Interviewer: The target is a histidine-containing phosphotransfer protein from Poaceae: MDAATQLTALLNNMFATGLLDEQFQQLQMLQDPSAPDFVSEVVTLFCQDGERIIGELAKLLEKPTVDFDRVDAFVHQLKGSSASVGAQKVKNTCVQFREVCQLKSRDGCLKTLDLVRTEFYDLRGKFQTMLQLEKHIQGFK

The starting antibody Fv, with each chain numbered sequentially, is: VH: QVQLVQSGAEVKKPGASVKVSCKAFGYDFTDGFSHWVRQAPGQGLEWVGWIMTIFDLTRYAQKFQGRVTMTRDTSISTAYMELSRLRSDDTAVYYCARTRAEDVEDYYPYWGQGTMVTVSS VL: DIQMTQSPSSVSASVGDRVTIACQASQSVSSYLNWYQQRPGKAPQLLIYKASTLQSGVPSRFSGSGSGTDFTLTINSLQPEDFATYYCQQGYSHPMTFGGGTKLEIK

The two are predicted to dock like this:
């Protein structure tokens, strides 16, 4: 199966499983000859931002006294970046995370952190595959 | 009740720089793009560029490339446009305008009041 | 860059008249064409987006039509408050570009 076919199958699966929503298509529309790497730049920044935020959330939730205001600020930031790239599953789990944060539930936050970590790293792996396939397609031309 | 409030009028000499601010109220500042559009006296509208406020990514019209810098401070919901090496033909009203992320580039429902920048010797 | 050409550059009409303003793109912009009203000394205000969708709060006497390269703004039954300059703008491709404007004078 060639790289172009693999890329199409990957993206179709990501939409079909709800990992991505139509906001991702809006980002693709902004990519043109004047900004040919726009989607790659946004996806890269999202992945870097998400890794950092998940790490910070883990540190905050390990403390004996949880600063829920700081937890909420990081979750809000992850929700915003997820919405901007069309990361539907991660965004929806961030909504749940903010709810348990408002209830000041440490256990609720820890459970939701585990879920968002799982969903984020699944997405990150698929985005990395997507970028590798795109480079391979360009490299043959 | 979305509102964009811009900094006050500026008078500058040729060769100087100007920095205009645009503070946002009534919506999530990290949702979408802050655009800058200018209008010389008696003239039409000219797009300068945009900044994607969550990631600090920018795109500028070619004629401003190298002279314009767009930044933002998310902690105070404020976008900035700095234009350097000013010339007399940079005299214009500078508007900020906002789009949402889902409307990435299409149209501008929200405008600031404008900032007059006058460049004269 | 996509060039946007408006015609006429100015028009004088009476209250109650029907006015049509044309906007032509140098290449297809699909339906990504917007219309703005600008009163003297004020910021532009969005009237119509995506060729034909009325912005909330805009009177129904305003309408838009067209696709591709040819677009029209129509104002039915002109009112005194419709004195303004009207701009089209394409949102299809960077850089975003505006028409040169049409000044509407009402007697």

Designer: All structures and binding effects here come from computed models of the complex, not from measurements.

Interviewer: Evaluate heavy F55Y with heavy E105D: better binder, worse binder, or equivalent?

Designer: A worse binder, by prediction. Heavy Phe55 in CDR-H2 sits against target Val42, Leu45, Phe46, Ser81 and Val85. Tyrosine keeps the first three but loses Ser81 and Val85, perhaps because its hydroxyl suits this largely nonpolar patch poorly. Heavy Asp105 loses glutamate's faint contact with target Met29, while heavy Met52 gains target Val42. Neither substitution can be blamed alone, and the start remains the working design.

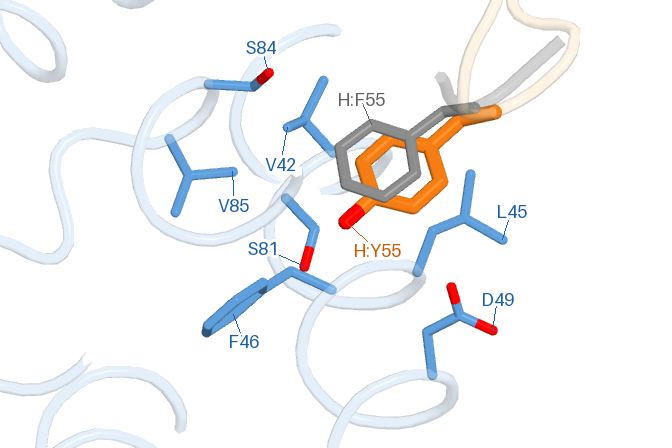
Heavy F55Y is shown near target Val42, Leu45, Phe46, Ser81 and Val85, with the old side chain gray, the new one orange and target residues blue. Each close-up shows one of several predicted models, with close polar atoms joined by dashes; some don't hold up in repeat predictions, and the text doesn't count them.

Interviewer: How would heavy I54L with light Y32V change the interaction?

Designer: It is expected to weaken it greatly. Heavy Ile54 lies against target Gly80 and Ser81, and light Tyr32 against target Met29. The mutant cannot be placed reliably on the target. Leucine's different branching, the loss of the aromatic ring, or both could spoil the fit.

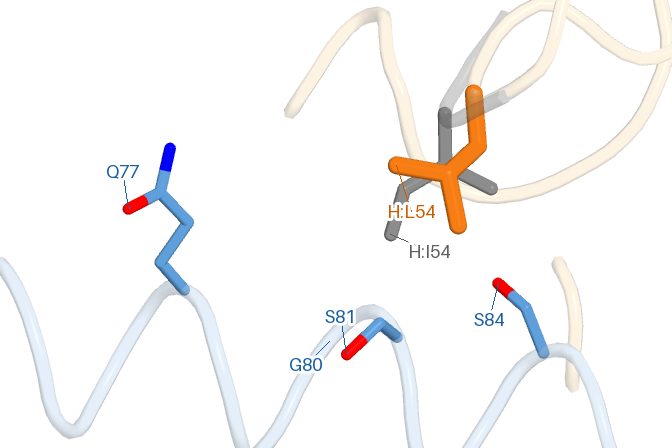
Heavy I54L is shown with target Gln77, Gly80, Ser81 and Ser84.

Interviewer: The light H94Y mutant and the working design bind about equally. True or false?

Designer: False; predicted binding is far worse. Light His94 in CDR-L3 only grazes target Leu30, Asp32 and Ser34, and tyrosine yields no dependable model. The larger ring may not fit, but such faint contacts don't explain so large a loss.

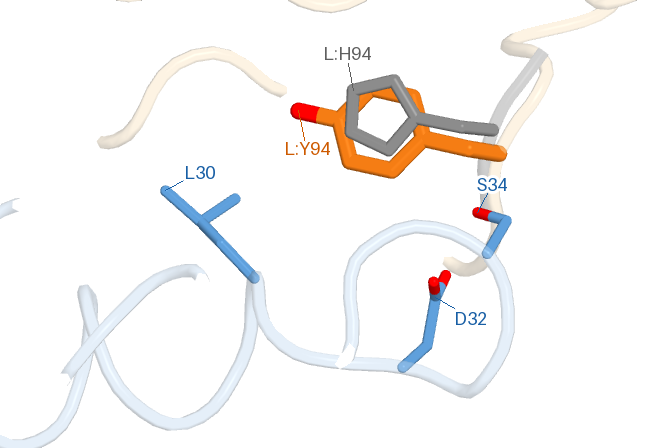
Light H94Y is shown with target Leu30, Asp32 and Ser34.

Interviewer: Is heavy R59Y harmful or helpful?

Designer: Very harmful, the prediction suggests. Heavy Arg59 forms a salt bridge with target Asp32, hydrogen-bonds to the backbone of target Leu30 and rests on target Ala35. The mutant's placement is uncertain, but tyrosine lacks the positive charge that probably suits this acidic stretch.

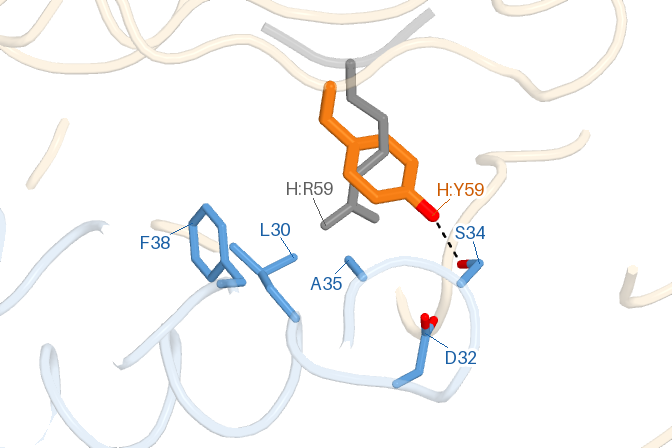
Heavy R59Y is shown with target Leu30, Asp32, Ala35 and Phe38.

Interviewer: Tag the heavy L57W mutant: better, worse or tie.

Designer: Worse, by a wide computed margin. Heavy Leu57 meets target Val42 and Leu45, sharing that helical surface with heavy Phe55. No convincing complex emerges with tryptophan. It is also hydrophobic, so I suspect its bulk is the problem.

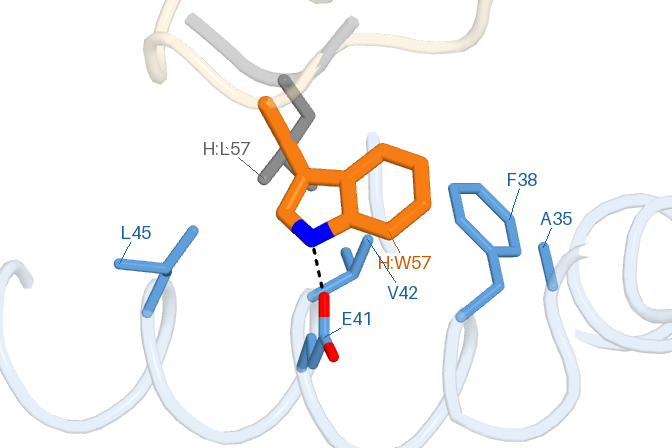
Heavy L57W is shown with target Phe38, Glu41, Val42 and Leu45.

Interviewer: Does heavy F33W make a better, worse or equivalent binder?

Designer: A worse one, as modelled. Heavy Phe33 in CDR-H1 leans on target Leu30. The larger indole may crowd that spot, though the mutant's structure is too uncertain to show it.

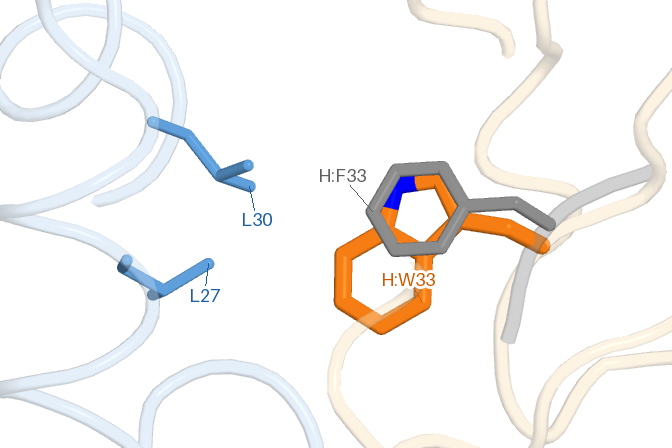
Heavy F33W is shown with target Leu27 and Leu30.

Interviewer: What would heavy F55M do to the interaction?

Designer: It is predicted to weaken it sharply. Heavy Phe55 spans target Val42, Leu45 and Phe46 on one side and Ser81 and Val85 on the other. Methionine gives no trustworthy arrangement, suggesting that a flexible nonpolar chain cannot replace the flat, rigid ring.

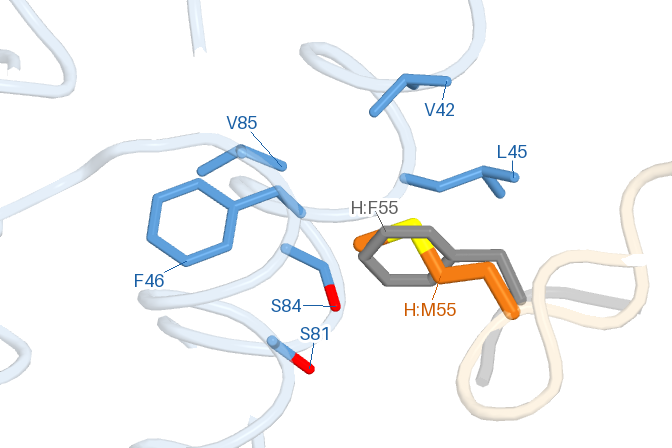
Heavy F55M is shown with target Val42, Leu45, Phe46, Ser81 and Val85.

Interviewer: True or false: heavy W50D leaves binding about the same.

Designer: False; the mutant is expected to bind far worse. Heavy Trp50 presses against target Phe38, and with aspartate the model finds no reliable placement. A small charged group is probably a poor partner for that aromatic surface.

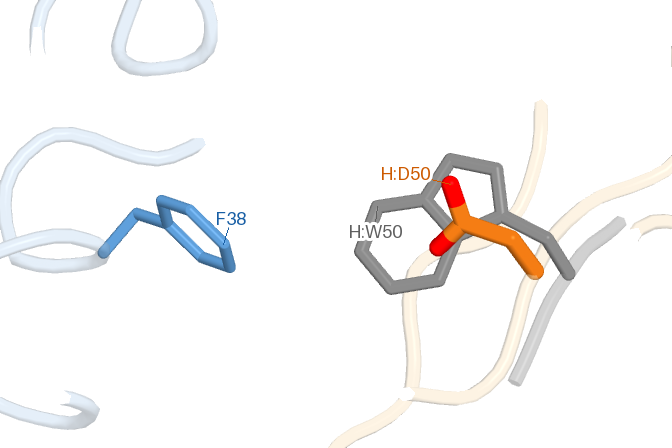
Heavy W50D is shown with target Phe38.

Interviewer: Is heavy F33M with light Y32T harmful or helpful?

Designer: Harmful, going by the prediction. Heavy Met33 only brushes target Leu30, and light Thr32 loses the tyrosine's hold on target Met29. The backbone hydrogen bond from heavy Ala101 to target Gln23 also goes, although heavy Asp28 gains a hydrogen bond to target His76. Losing either ring could account for the decline.

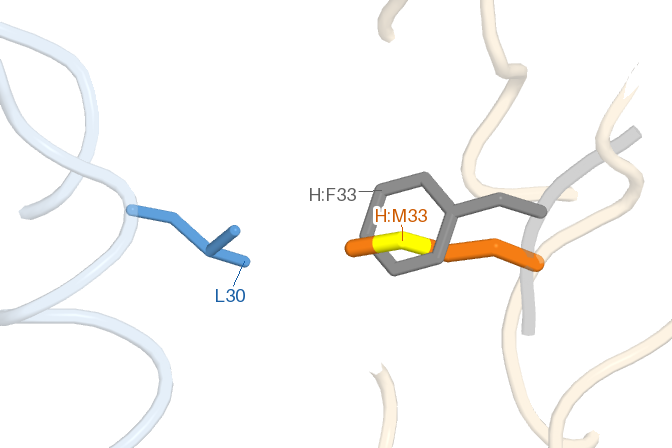
Heavy F33M is shown with target Leu30.

Interviewer: Better, worse or tie for heavy T53I with heavy D103S?

Designer: Better, in the prediction, so both enter the working design. Heavy position 53 has no stable target contact with either side chain. Heavy Asp103 has none either, while serine just reaches target Gln23. Elsewhere, heavy Asp28 gains a hydrogen bond to target His76. The direct contacts explain little; one or both substitutions may help by adjusting the loops.

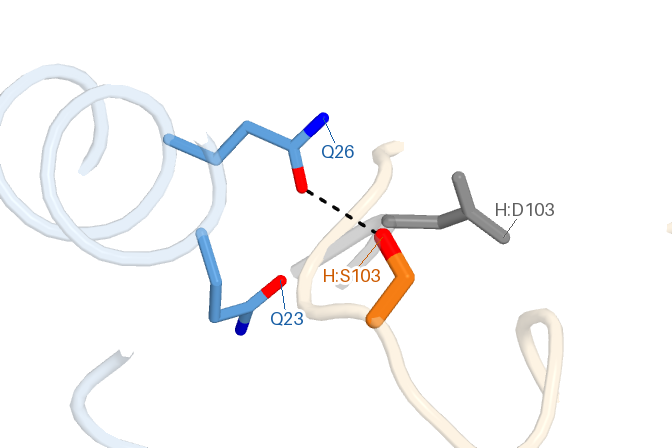
Heavy D103S is shown with target Gln23 and Gln26, with the old binder laid onto the new pose.

Interviewer: Evaluate heavy F55L: better, worse or equivalent?

Designer: Far worse than the new working design, by prediction. Phenylalanine covers the patch around target Val42, Phe46 and Val85, whereas leucine leaves the complex unsettled. Together with the tyrosine and methionine mutants, this suggests a need for both the ring's shape and its nonpolar edge.

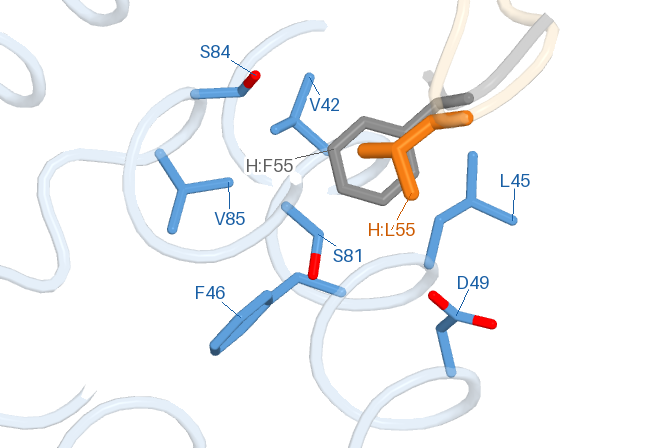
Heavy F55L is shown with target Val42, Leu45, Phe46, Ser81 and Val85.

Interviewer: How would heavy M52S change the interaction?

Designer: It would weaken it greatly, according to the model. Heavy Met52 rests on target Val42, as do heavy Phe55 and Leu57. The mutant has no credible bound structure, but short, polar serine plausibly leaves a gap in that hydrophobic cluster.

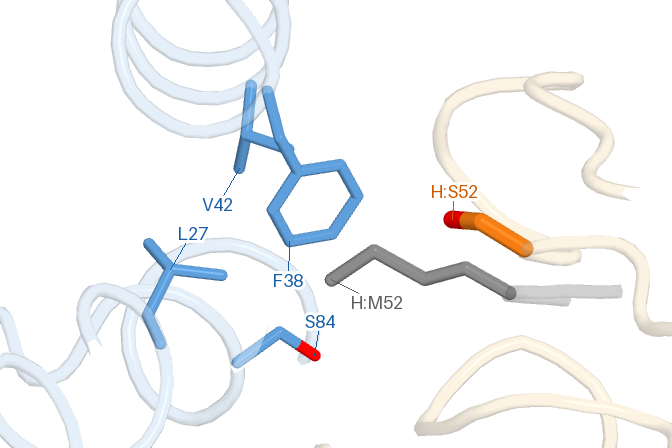
Heavy M52S is shown with target Leu27, Phe38, Val42 and Ser84.

Interviewer: The heavy D31T mutant and the working design bind about equally. True or false?

Designer: False; it is predicted to bind far better, and it becomes the working design. Heavy Asp31 hardly reaches target Gly80, whereas threonine settles against it. Glycine leaves the helix backbone exposed, and a small neutral side chain probably lies there more easily than a carboxylate that prefers water. Heavy Glu102 also gains a backbone hydrogen bond to target Gln23 and contact with target Ala83.

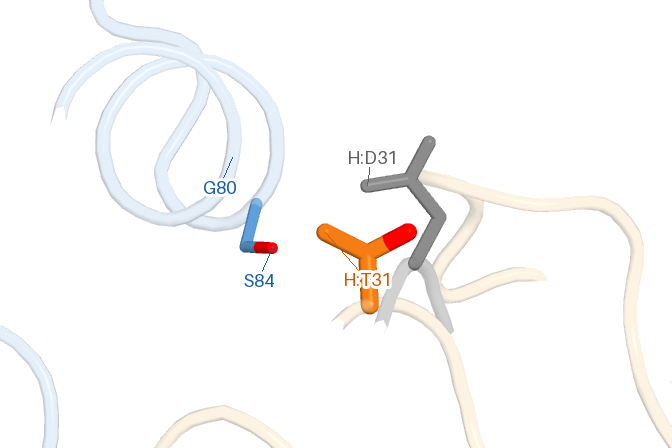
Heavy D31T is shown with target Gly80 and Ser84.

Interviewer: Is heavy D28T with heavy E102L helpful or harmful?

Designer: Strongly harmful, as computed. Heavy Thr28 only skims target His76, losing aspartate's hydrogen bond. Heavy Leu102 keeps the backbone bond to target Gln23 and the contact with Ala83, but loses glutamate's salt bridge to target Lys79. Heavy Val104 trades packing against target Gln23 for Leu30, while heavy Arg59 and Glu105 lose target Ala35 and Gln26, respectively. The lost polar pairings are a likely cause, though their shares cannot be separated.

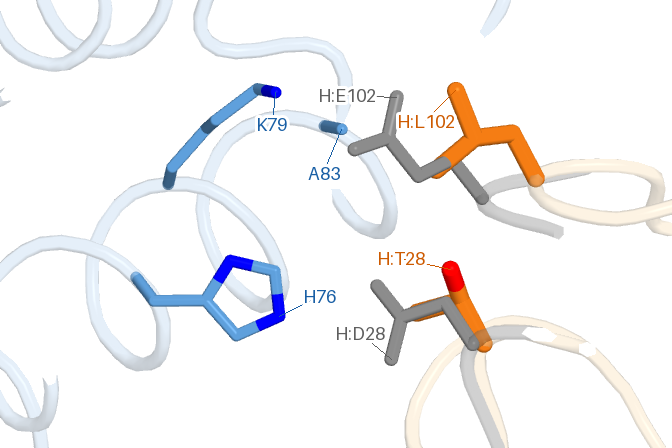
Heavy E102L and D28T are shown with target His76, Lys79 and Ala83.

Interviewer: Tag heavy D106Q as better, worse or tie.

Designer: Better in predicted binding, and it joins the working design. Heavy Asp106 in CDR-H3 has only a glancing contact with target Leu30, while glutamine lies against it, perhaps because a longer, uncharged chain suits a leucine neighbor. Heavy Phe33 shifts from target Leu30 to Phe38, heavy Trp50 gains target Leu30, and heavy Met52 gains target Ser84. Heavy Arg59 gives up its bonds to target Leu30 and Asp32, so those particular pairings appear dispensable.

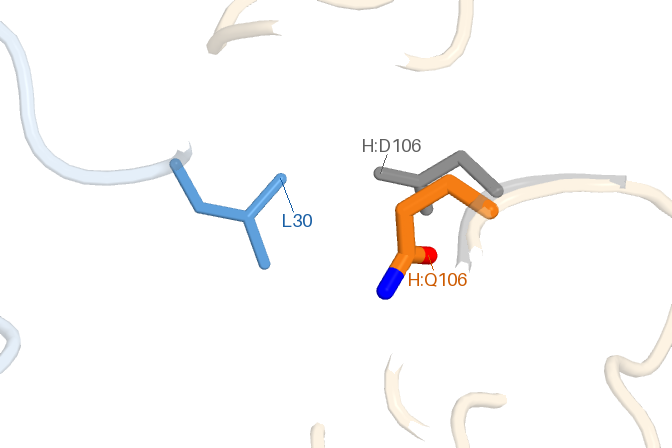
Heavy D106Q is shown with target Leu30.

Interviewer: Evaluate heavy E102D with light Y32F: better, worse or equivalent?

Designer: About equivalent in the prediction, so the working design stays unchanged. Heavy Asp102 preserves glutamate's contacts with target Gln23 and Ala83 and its salt bridge to Lys79. Light Phe32 keeps target Met29 but loses Gln26. The charge and the ring seem to matter more than the acid's length or the hydroxyl.

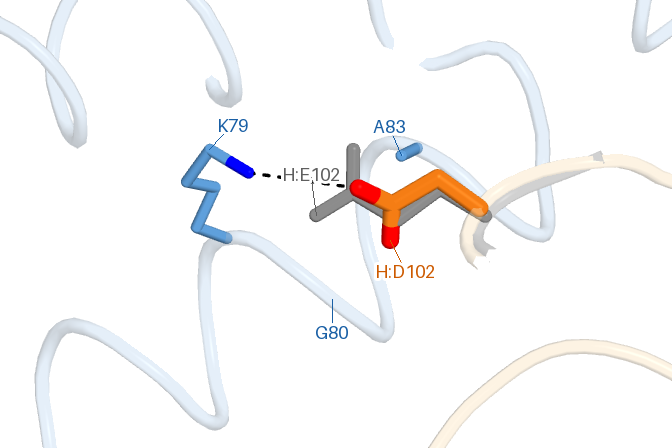
Heavy E102D is shown with target Lys79, Gly80 and Ala83.

Interviewer: Which design comes out best overall?

Designer: The one carrying heavy D31T, T53I, D103S and D106Q, which has a confidently modelled interface and is predicted to bind far better than the start: VH: QVQLVQSGAEVKKPGASVKVSCKAFGYDFTTGFSHWVRQAPGQGLEWVGWIMIIFDLTRYAQKFQGRVTMTRDTSISTAYMELSRLRSDDTAVYYCARTRAESVEQYYPYWGQGTMVTVSS VL: DIQMTQSPSSVSASVGDRVTIACQASQSVSSYLNWYQQRPGKAPQLLIYKASTLQSGVPSRFSGSGSGTDFTLTINSLQPEDFATYYCQQGYSHPMTFGGGTKLEIK

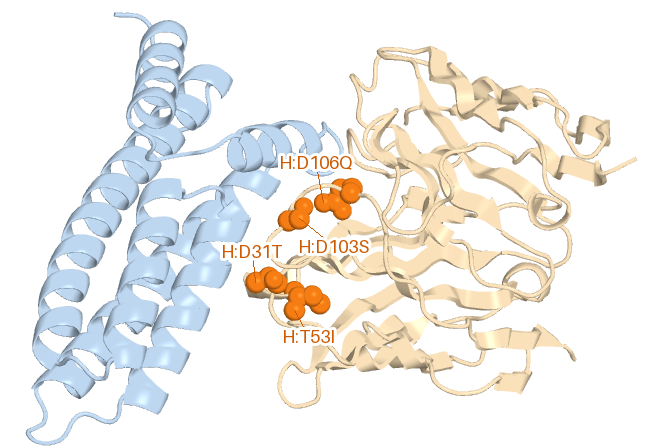
The final complex is shown with the target pale blue, the binder pale orange and the side chains that differ from the start as orange spheres.

Interviewer: What does this target want from a binder?

Designer: The predictions favor a closely fitted hydrophobic CDR-H2. Heavy Phe55 belongs on the patch around target Val42, Phe46 and Val85, flanked by heavy Met52, Ile54 and Leu57, while heavy Trp50 and Phe33 cover target Phe38.

Around that core, they favor complementary polar groups: heavy Arg59, which ends up paired with target Asp37 and Glu41, an acid at heavy 102 for target Lys79, and probably heavy Asp28 for target His76. Neutral heavy Thr31 and Gln106 suit target Gly80 and Leu30 better than aspartates do, and a ring at light 32 seems to suit target Met29.

They argue against replacing heavy Phe55, even with leucine or methionine, putting small polar residues at heavy 50 or 52, exchanging heavy Arg59 for tyrosine, or placing larger rings at heavy 33, heavy 57 or light 94.